Changing a minibinder against a nucleoside phosphorylase domain

The target is a nucleoside phosphorylase domain-containing protein from Agaricomycetes.

Target sequence: MKDLIVDANFPRSLDERVYHLGIRPGEVANRIITVGSPSRAQSIAACLDVSPVPFTLSSERGFLTITGRYHGVPVSIVSIGMGHPNADFFVREVRECLDGDMVVVRLGSCGALIDVPVGSVVVPKSSIAITRNYDYDFARGSAGEPPYRISKPVDADSDLHTALQRALRRTRPGGLEVHVVDDIMNASADSFYSSQGRQTSFPDHNESLLEQVKGTHPDLGSLEVRGAAFSPAGDS

Starting binder sequence: GLIIKHQVFVYDKDGNLLLERTLFIDDDDPDNPITEEDLKNIKVKITEEKDEDGNIIWVDIAIQIGDKEPKPFPLVPKSN

The predicted pose of the binder on its target:
């Protein structure tokens, strides 16, 4: 039994490996890049120092960890798939394997709801969540219940926005102008299909969802997905 | 159509979230679109800025997808 639970709140294997990622202390760095697929992780890992040879672990639950050095600095690249549960597994389990502060950079993709110039950097001023209402009867409809719930907005810190614009200019000393778009709201949906208003063969009662959200929040400009299906390690 | 989402999280030693920042980079030129093959060819450049005591006050990550120009990535706030 390789998943013997020693701590009911935080299960570990007998060899002290965390439950989902399968790593242990010494196998992950404090600077981490996360991606949704193993092929993206392997592509980024090609940038790591050849010596020493990077550590690689593919967990039974489909997480891929590659830990090496970038110009001597320890860095990990972790494929965690998509969705909030995988991100939560990642954050909690890596925290238990590290000392000191950790910096996590997640590289992902999403759909835009606005037309911006190519090369623009979009920094939303606020965010909302769109979640499926599980108390709604999607087969019959529910009187007095909406099929989706829209959270209250959370505003971004204006000082942080200014600092980001300055940093973006510092990385382009040749004068290339980066167009920053900041007067939009981002929405985070709990379903790629239903909570983002996609029309499929399922009775999602979502035909007017995005129109309703835009009516309440005219500044809605981006809609992030939970991502594609989780992918195990594969060839690159 | 691809918009790249970058999220930065900084956690202290006790697991407190010190920073969360999300930005999107629209680098999908209709004349030179990002392809699935480009997504298999990702390069990163990581740089740090430190104060006189050696504390990290900035972390910059530049990401290059395929042959597109590298894009800068968000700051890590200064820690005390």

Every structure and every change in binding described here is a prediction, not a measurement.

Trial 1 makes the change Leu19→His in the binder's second strand. The starting design cannot be placed reliably on the target, so Leu19 has no assignable partners. The variant ranks about level and is not kept. Its placement is also uncertain, leaving no contacts to interpret.

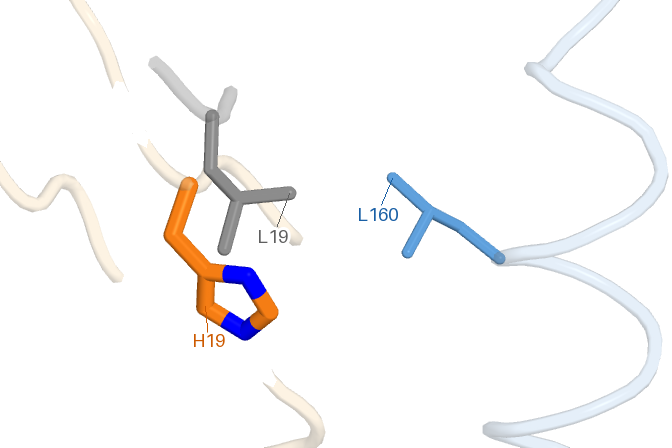
Leu19→His near target Leu160, with the old side chain gray, the new one orange and target residues blue. The close-ups each come from a single predicted structure, whose polar contacts are dashed; the discussion ignores those that don't recur across predictions.

Trial 2 makes Ile46→Val in the third strand, where the old residue's partners are likewise unknown. This ranks lower, and the starting design remains the parent sequence. Valine is one carbon smaller, but without a dependable model of the complex the loss has no structural explanation.

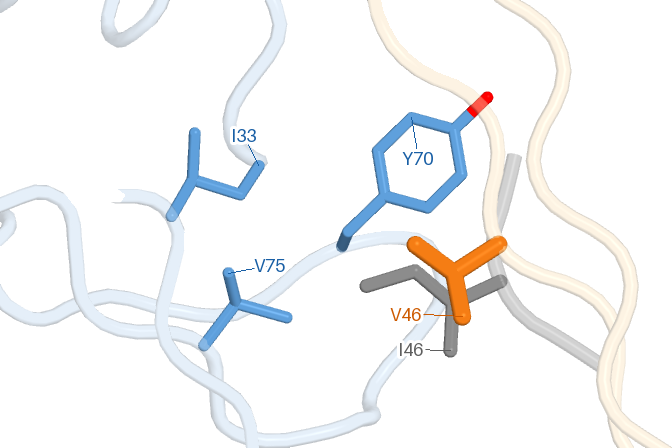
Ile46→Val with target Ile33, Tyr70 and Val75.

Trial 3 makes Pro72→Met in the fifth strand, again with no earlier contacts to go on. It ranks far higher and becomes the parent sequence. The binder now takes a defined position on the target, yet Met72 makes no consistent contact there. The benefit may be indirect: proline restricts the backbone and lacks an amide hydrogen, so replacing it could let the strand form more regularly.

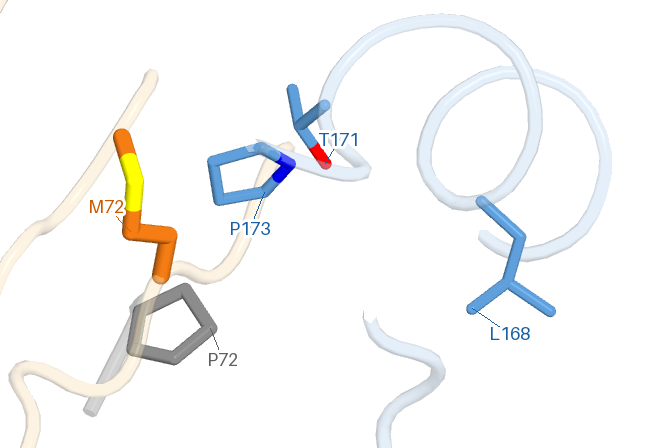
Pro72→Met with target Leu168, Thr171 and Pro173.

Trial 4 makes Arg21→Lys in the second strand, where the arginine rests against target Leu160. The variant ranks higher and is carried forward. Lys21 has no lasting partner on the target, and the binder shifts. Its His6 gains a hydrogen bond to the backbone of target Gly108, while its Ile3, Lys5 and Gln7 lose contacts with target Ala112, Glu224 and Arg106, respectively. These contacts do not readily explain the gain.

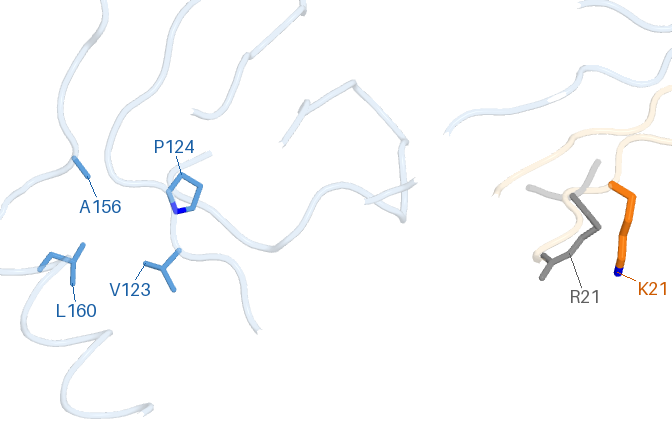
Arg21→Lys with target Val123, Pro124, Ala156 and Leu160.

Trial 5 combines Phe9→Val + Asp12→His + Lys13→Asp. Phe9, in the first strand, lies against target Val104 and pairs with its backbone. In the following loop, Asp12 and Lys13 make backbone hydrogen bonds to target Arg95, and Lys13 also engages target Gly100 and Asp101. The combination ranks far lower. The binder sits differently, and none of the new residues keeps a stable contact. Disruption of this strand and loop is a likely cause, though no single change can be blamed.

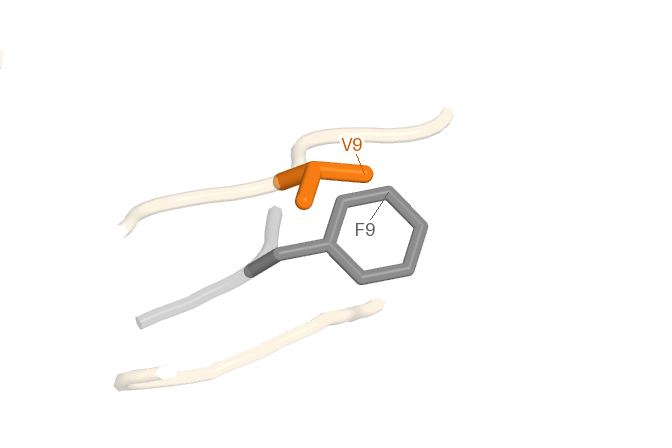
Phe9→Val, with the old binder laid onto the new pose and no target residue close enough to draw.

Trial 6 makes Ile61→Phe in the fourth strand, at a residue touching target Val105. The result ranks far lower. Phe61 still reaches that valine, but the binder moves: its Ile3 gains contacts with target Cys110 and Ala112, while its His6 loses the bond to target Gly108 and its Val44 leaves target Leu107. The aromatic ring is probably too bulky for this site.

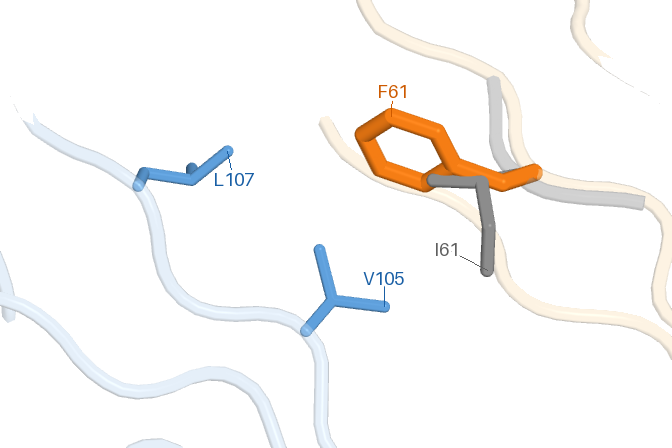
Ile61→Phe with target Val105 and Leu107, the old binder laid onto the new pose.

Trial 7 makes Pro74→Ile in the fifth strand, where the proline has no regular contact with the target. It ranks far lower, and the binder can no longer be placed with confidence. This proline may maintain a local shape that binding depends on. Compare position 72: two nearby prolines can respond to replacement in opposite ways.

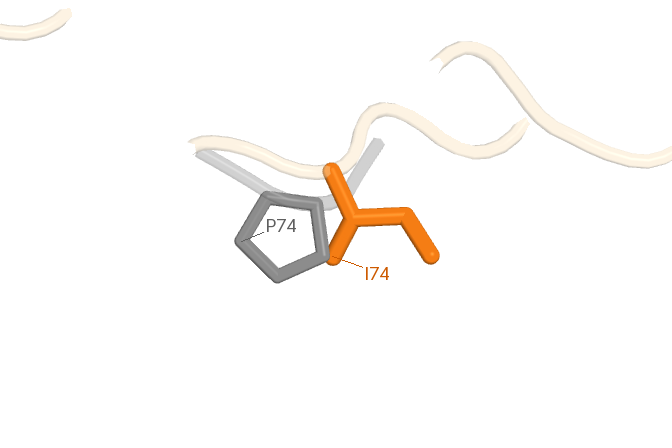
Pro74→Ile laid onto the earlier pose, with no target residue close enough to draw.

Trial 8 makes Glu48→Val in the third strand, where the glutamate forms a salt bridge with target Arg31. The ranking is essentially unchanged, and the parent sequence stays. Val48 leans against the same arginine. The binder shifts so that its Ile3 engages target Cys110 and Ala112 and its Lys5 pairs with target Glu224, while its His6 leaves target Leu107 and Gly108. The new contacts may offset the lost ones.

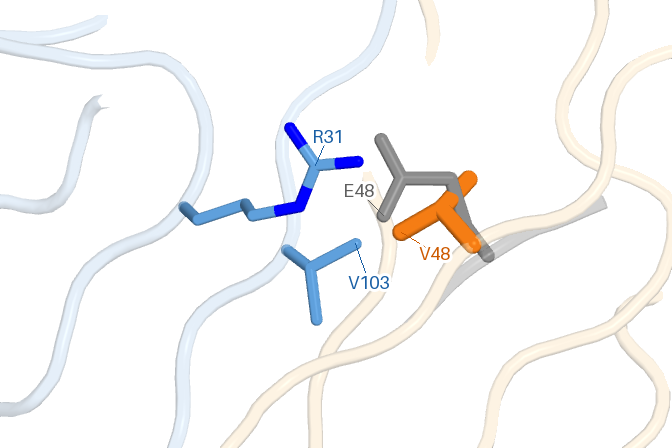
Glu48→Val with target Arg31 and Val103, the old binder laid onto the new pose.

Trial 9 makes Ile46→Val in the current parent sequence, where the isoleucine touches target Arg31, Val103 and Val105. It ranks lower. The binder shifts, and Val46 keeps the first two partners but no longer reaches target Val105. Isoleucine's extra carbon appears to help span this nonpolar patch.

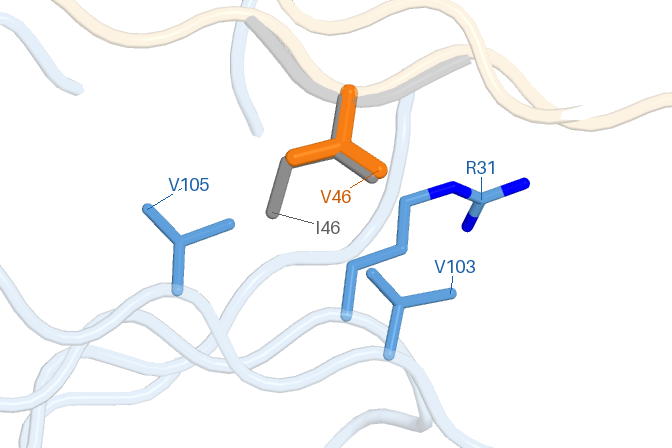
Ile46→Val with target Arg31, Val103 and Val105, the old binder laid onto the new pose.

Trial 10 makes Tyr11→His in the first strand. The tyrosine nestles among target Val91, Met102 and Val104, and its backbone pairs with that of the methionine. This variant ranks lower. In a shifted complex, His11 retains both interactions with target Met102 but loses the two valines. A smaller, more polar ring probably covers this hydrophobic surface less well.

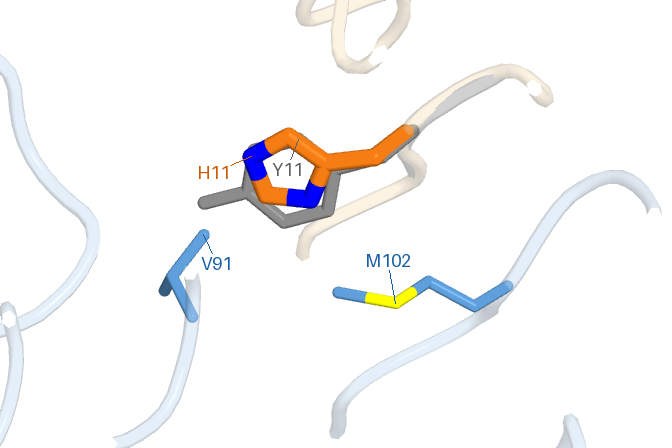
Tyr11→His with target Val91 and Met102, the old binder laid onto the new pose.

Trial 11 makes Lys40→Thr in the binder's helix, where the lysine only grazes target Ser43. It ranks lower than the parent sequence. Thr40 has the same marginal contact, and the binder shifts with the same gains and losses elsewhere as in trial 6. The local contact does not explain the result, although threonine's branched side chain may suit a helix less well.

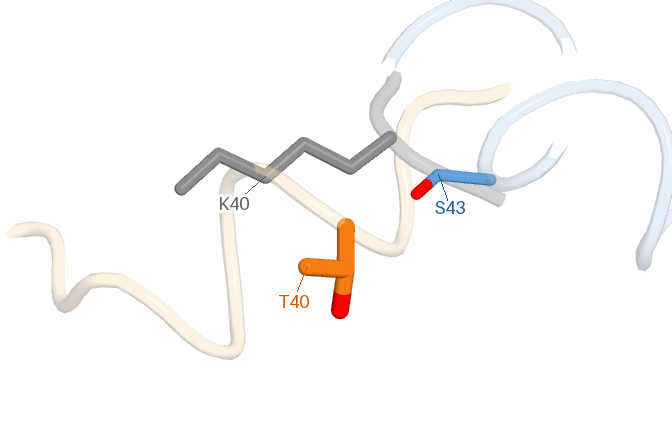
Lys40→Thr with target Ser43.

Trial 12 makes Val44→Leu in the third strand, where the valine sits against target Ile33 and Leu107. The design ranks far lower. Leu44 keeps the isoleucine but trades target Leu107 for Val105. As the binder shifts, its Ile3 gains target Cys110 and Ala112, and its His6 loses the bond to target Gly108. Both side chains are hydrophobic, so leucine's greater length or weaker preference for strands is the likelier problem.

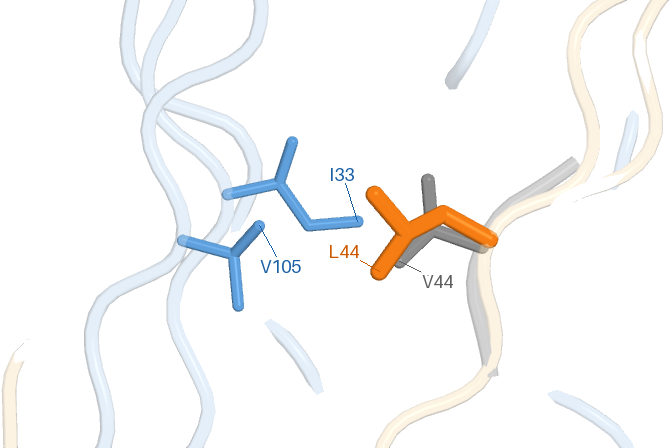
Val44→Leu with target Ile33 and Val105, the old binder laid onto the new pose.

Trial 13 makes Tyr11→Gly, at the residue that contacts target Val91, Met102 and Val104. This ranks far lower. The binder adopts a different placement, in which Gly11 holds no consistent contact. Glycine offers no side chain and tends to loosen strands. Together with the milder loss for histidine, this suggests that the position depends on a large ring covering the hydrophobic patch.

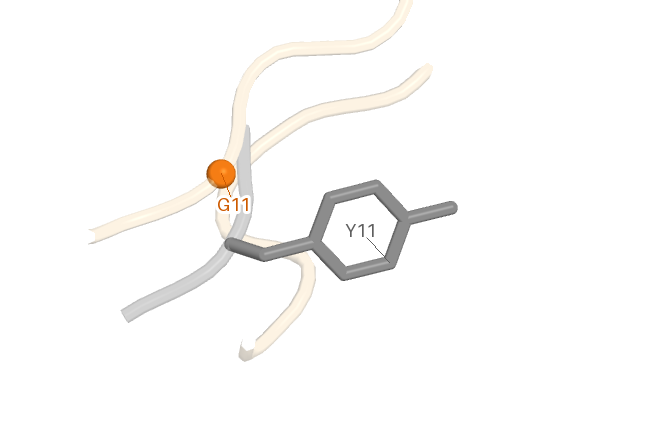
Tyr11→Gly, with the old binder laid onto the new pose and no target residue close enough to draw.

Trial 14 combines Val10→Ala + Asp27→Ala + Glu48→Val. Val10, in the first strand, touches target Val103, Asp27 lies in a loop with no regular target partner, and Glu48 pairs with target Arg31. The variant ranks far lower and has no reliable placement. Since Glu48→Val alone is neutral, suspicion falls on the alanines or on the combination. Lost packing at position 10 is plausible, but it is not tested separately.

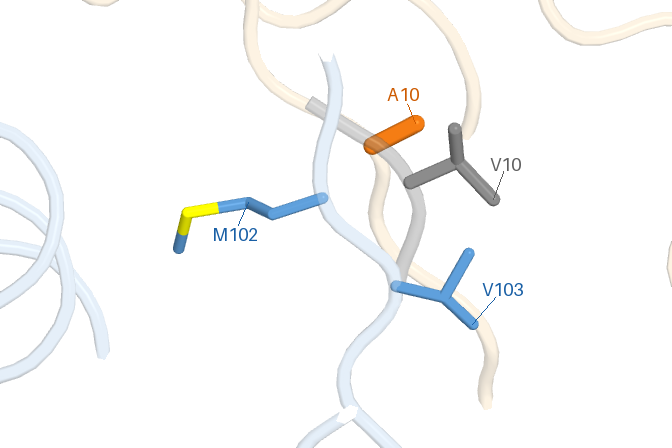
Val10→Ala laid onto the earlier pose, with target Met102 and Val103.

Trial 15 makes Glu48→Ser, at the salt bridge to target Arg31. It ranks far lower, and the binder's position becomes uncertain. Loss of charge cannot be the whole reason, because valine is tolerated here. Perhaps the position needs either a charge partner for the arginine or a nonpolar, strand-favoring side chain to rest against it, and serine supplies neither.

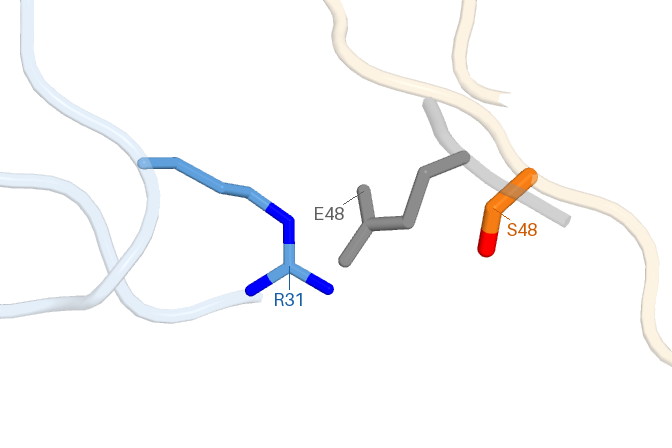
Glu48→Ser laid onto the earlier pose, with target Arg31.

Trial 16 combines His6→Leu + Phe24→Tyr + Lys71→Gln. His6, in the first strand, touches target Leu107 and hydrogen-bonds to the backbone of target Gly108. Phe24 in the second strand and Lys71 in the fifth have no stable target contacts. The combination ranks higher, and all three changes enter the parent sequence.

Leu6 keeps the contact with target Leu107 without the hydrogen bond, and Gln71 remains unengaged. Tyr24 now lies among target Cys110, Leu113, Val122 and Ser222 and hydrogen-bonds to target Asn186 and Glu224. The binder shifts, bringing its Ile3 against target Cys110 and Leu113 and its Lys5 into a salt bridge with target Glu224. Tyrosine plausibly suits this mixed site, with a ring for the nonpolar residues and a hydroxyl for the polar ones, but the gain cannot be assigned to one change.

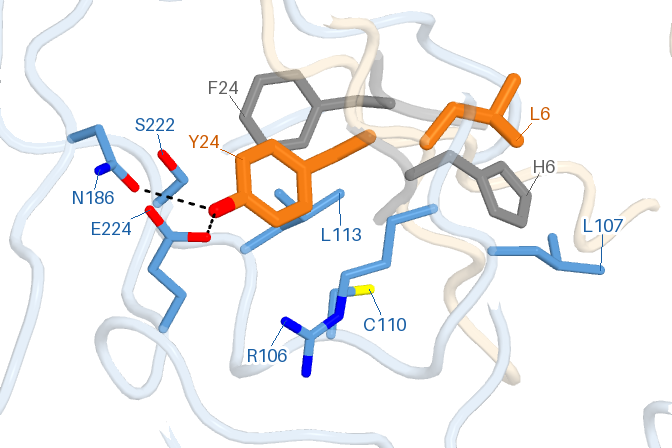
Phe24→Tyr and His6→Leu with target residues including Leu107, Leu113, Asn186 and Glu224, the old binder laid onto the new pose.

Trial 17 combines Leu2→Gln + Lys50→Arg + Ile57→Thr, in a loop, the third strand and the fourth strand. None of the old residues consistently touches the target. The variant ranks about the same and is not kept. Gln2 and Thr57 stay unengaged, while Arg50 hydrogen-bonds to the backbone of target Asp101. Binder Tyr11 gains a bond to the backbone of target Phe230, and binder Ile56 meets target Met102. Extra contacts need not improve predicted binding.

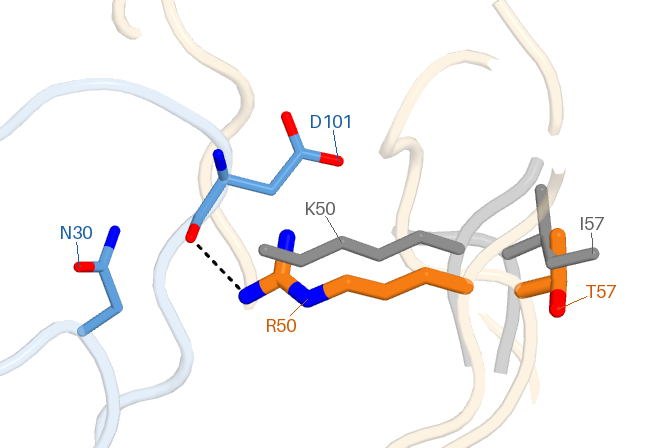
Lys50→Arg and Ile57→Thr with target Asn30 and Asp101.

Trial 18 makes Val8→Leu in the first strand, where the valine rests on target Val105. It ranks far lower. Leu8 only brushes target Val103, Val104 and Val105. Binder Ile46 also loses target Val103, and binder Ile56 loses its backbone hydrogen bond to target Asp101. The longer side chain probably fits poorly and disturbs its neighbors.

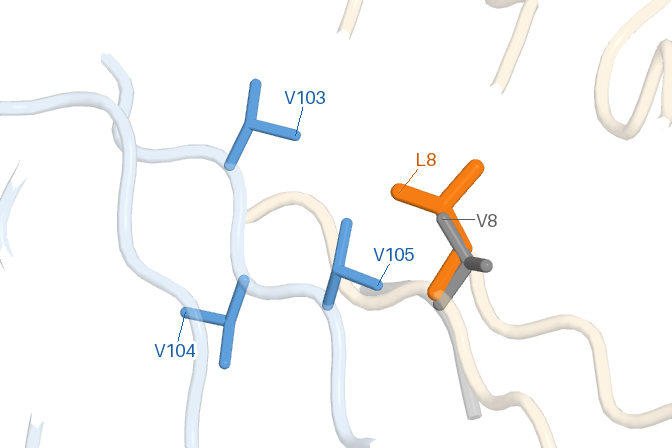
Val8→Leu with target Val103, Val104 and Val105.

The best design is that of trial 16, which carries His6→Leu + Arg21→Lys + Phe24→Tyr + Lys71→Gln + Pro72→Met. It ranks far higher than the start, and its interface is predicted with confidence.

Final binder sequence: GLIIKLQVFVYDKDGNLLLEKTLYIDDDDPDNPITEEDLKNIKVKITEEKDEDGNIIWVDIAIQIGDKEPQMFPLVPKSN

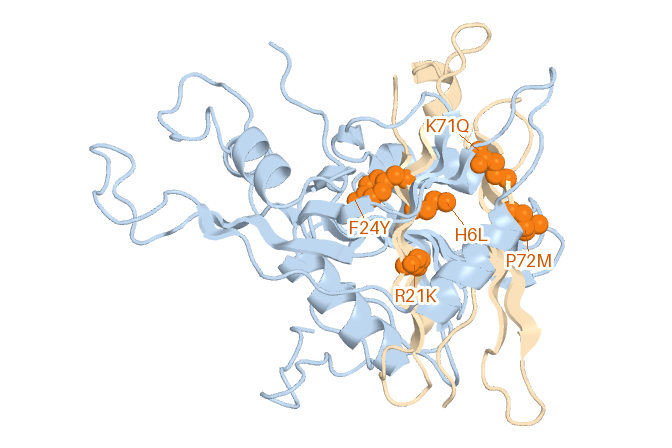
The final complex, with the target pale blue, the binder pale orange and side chains that differ from the start as orange spheres.

The predictions favor a binder that lays a strand alongside the target's stretch from Met102 to Cys110. Binder Ile3, Lys5, Gln7, Phe9 and Tyr11 pair backbone to backbone with target Cys110, Gly108, Arg106, Val104 and Met102, respectively. Closely sized hydrophobic side chains support this pairing: binder Val8, Val10, Val44, Ile46 and Ile61 cover target Ile33, Val103 and Val105. Binder position 11 favors a large aromatic ring, and position 48 accepts glutamate or valine against target Arg31. Tyrosine at binder position 24 and leucine at 6 belong to a favored combination, while methionine at 72 and lysine at 21 are preferred despite making no consistent target contact.

The predictions disfavor enlarging binder positions 8, 44 or 61, shrinking 11 or 46, and placing serine at 48, threonine at 40 or isoleucine at 74, whose proline touches target Ala167 in the final model. They also advise against altering Phe9 and the binder's following loop together. Across the hydrophobic center of this interface, a difference of one carbon can be enough to weaken predicted binding.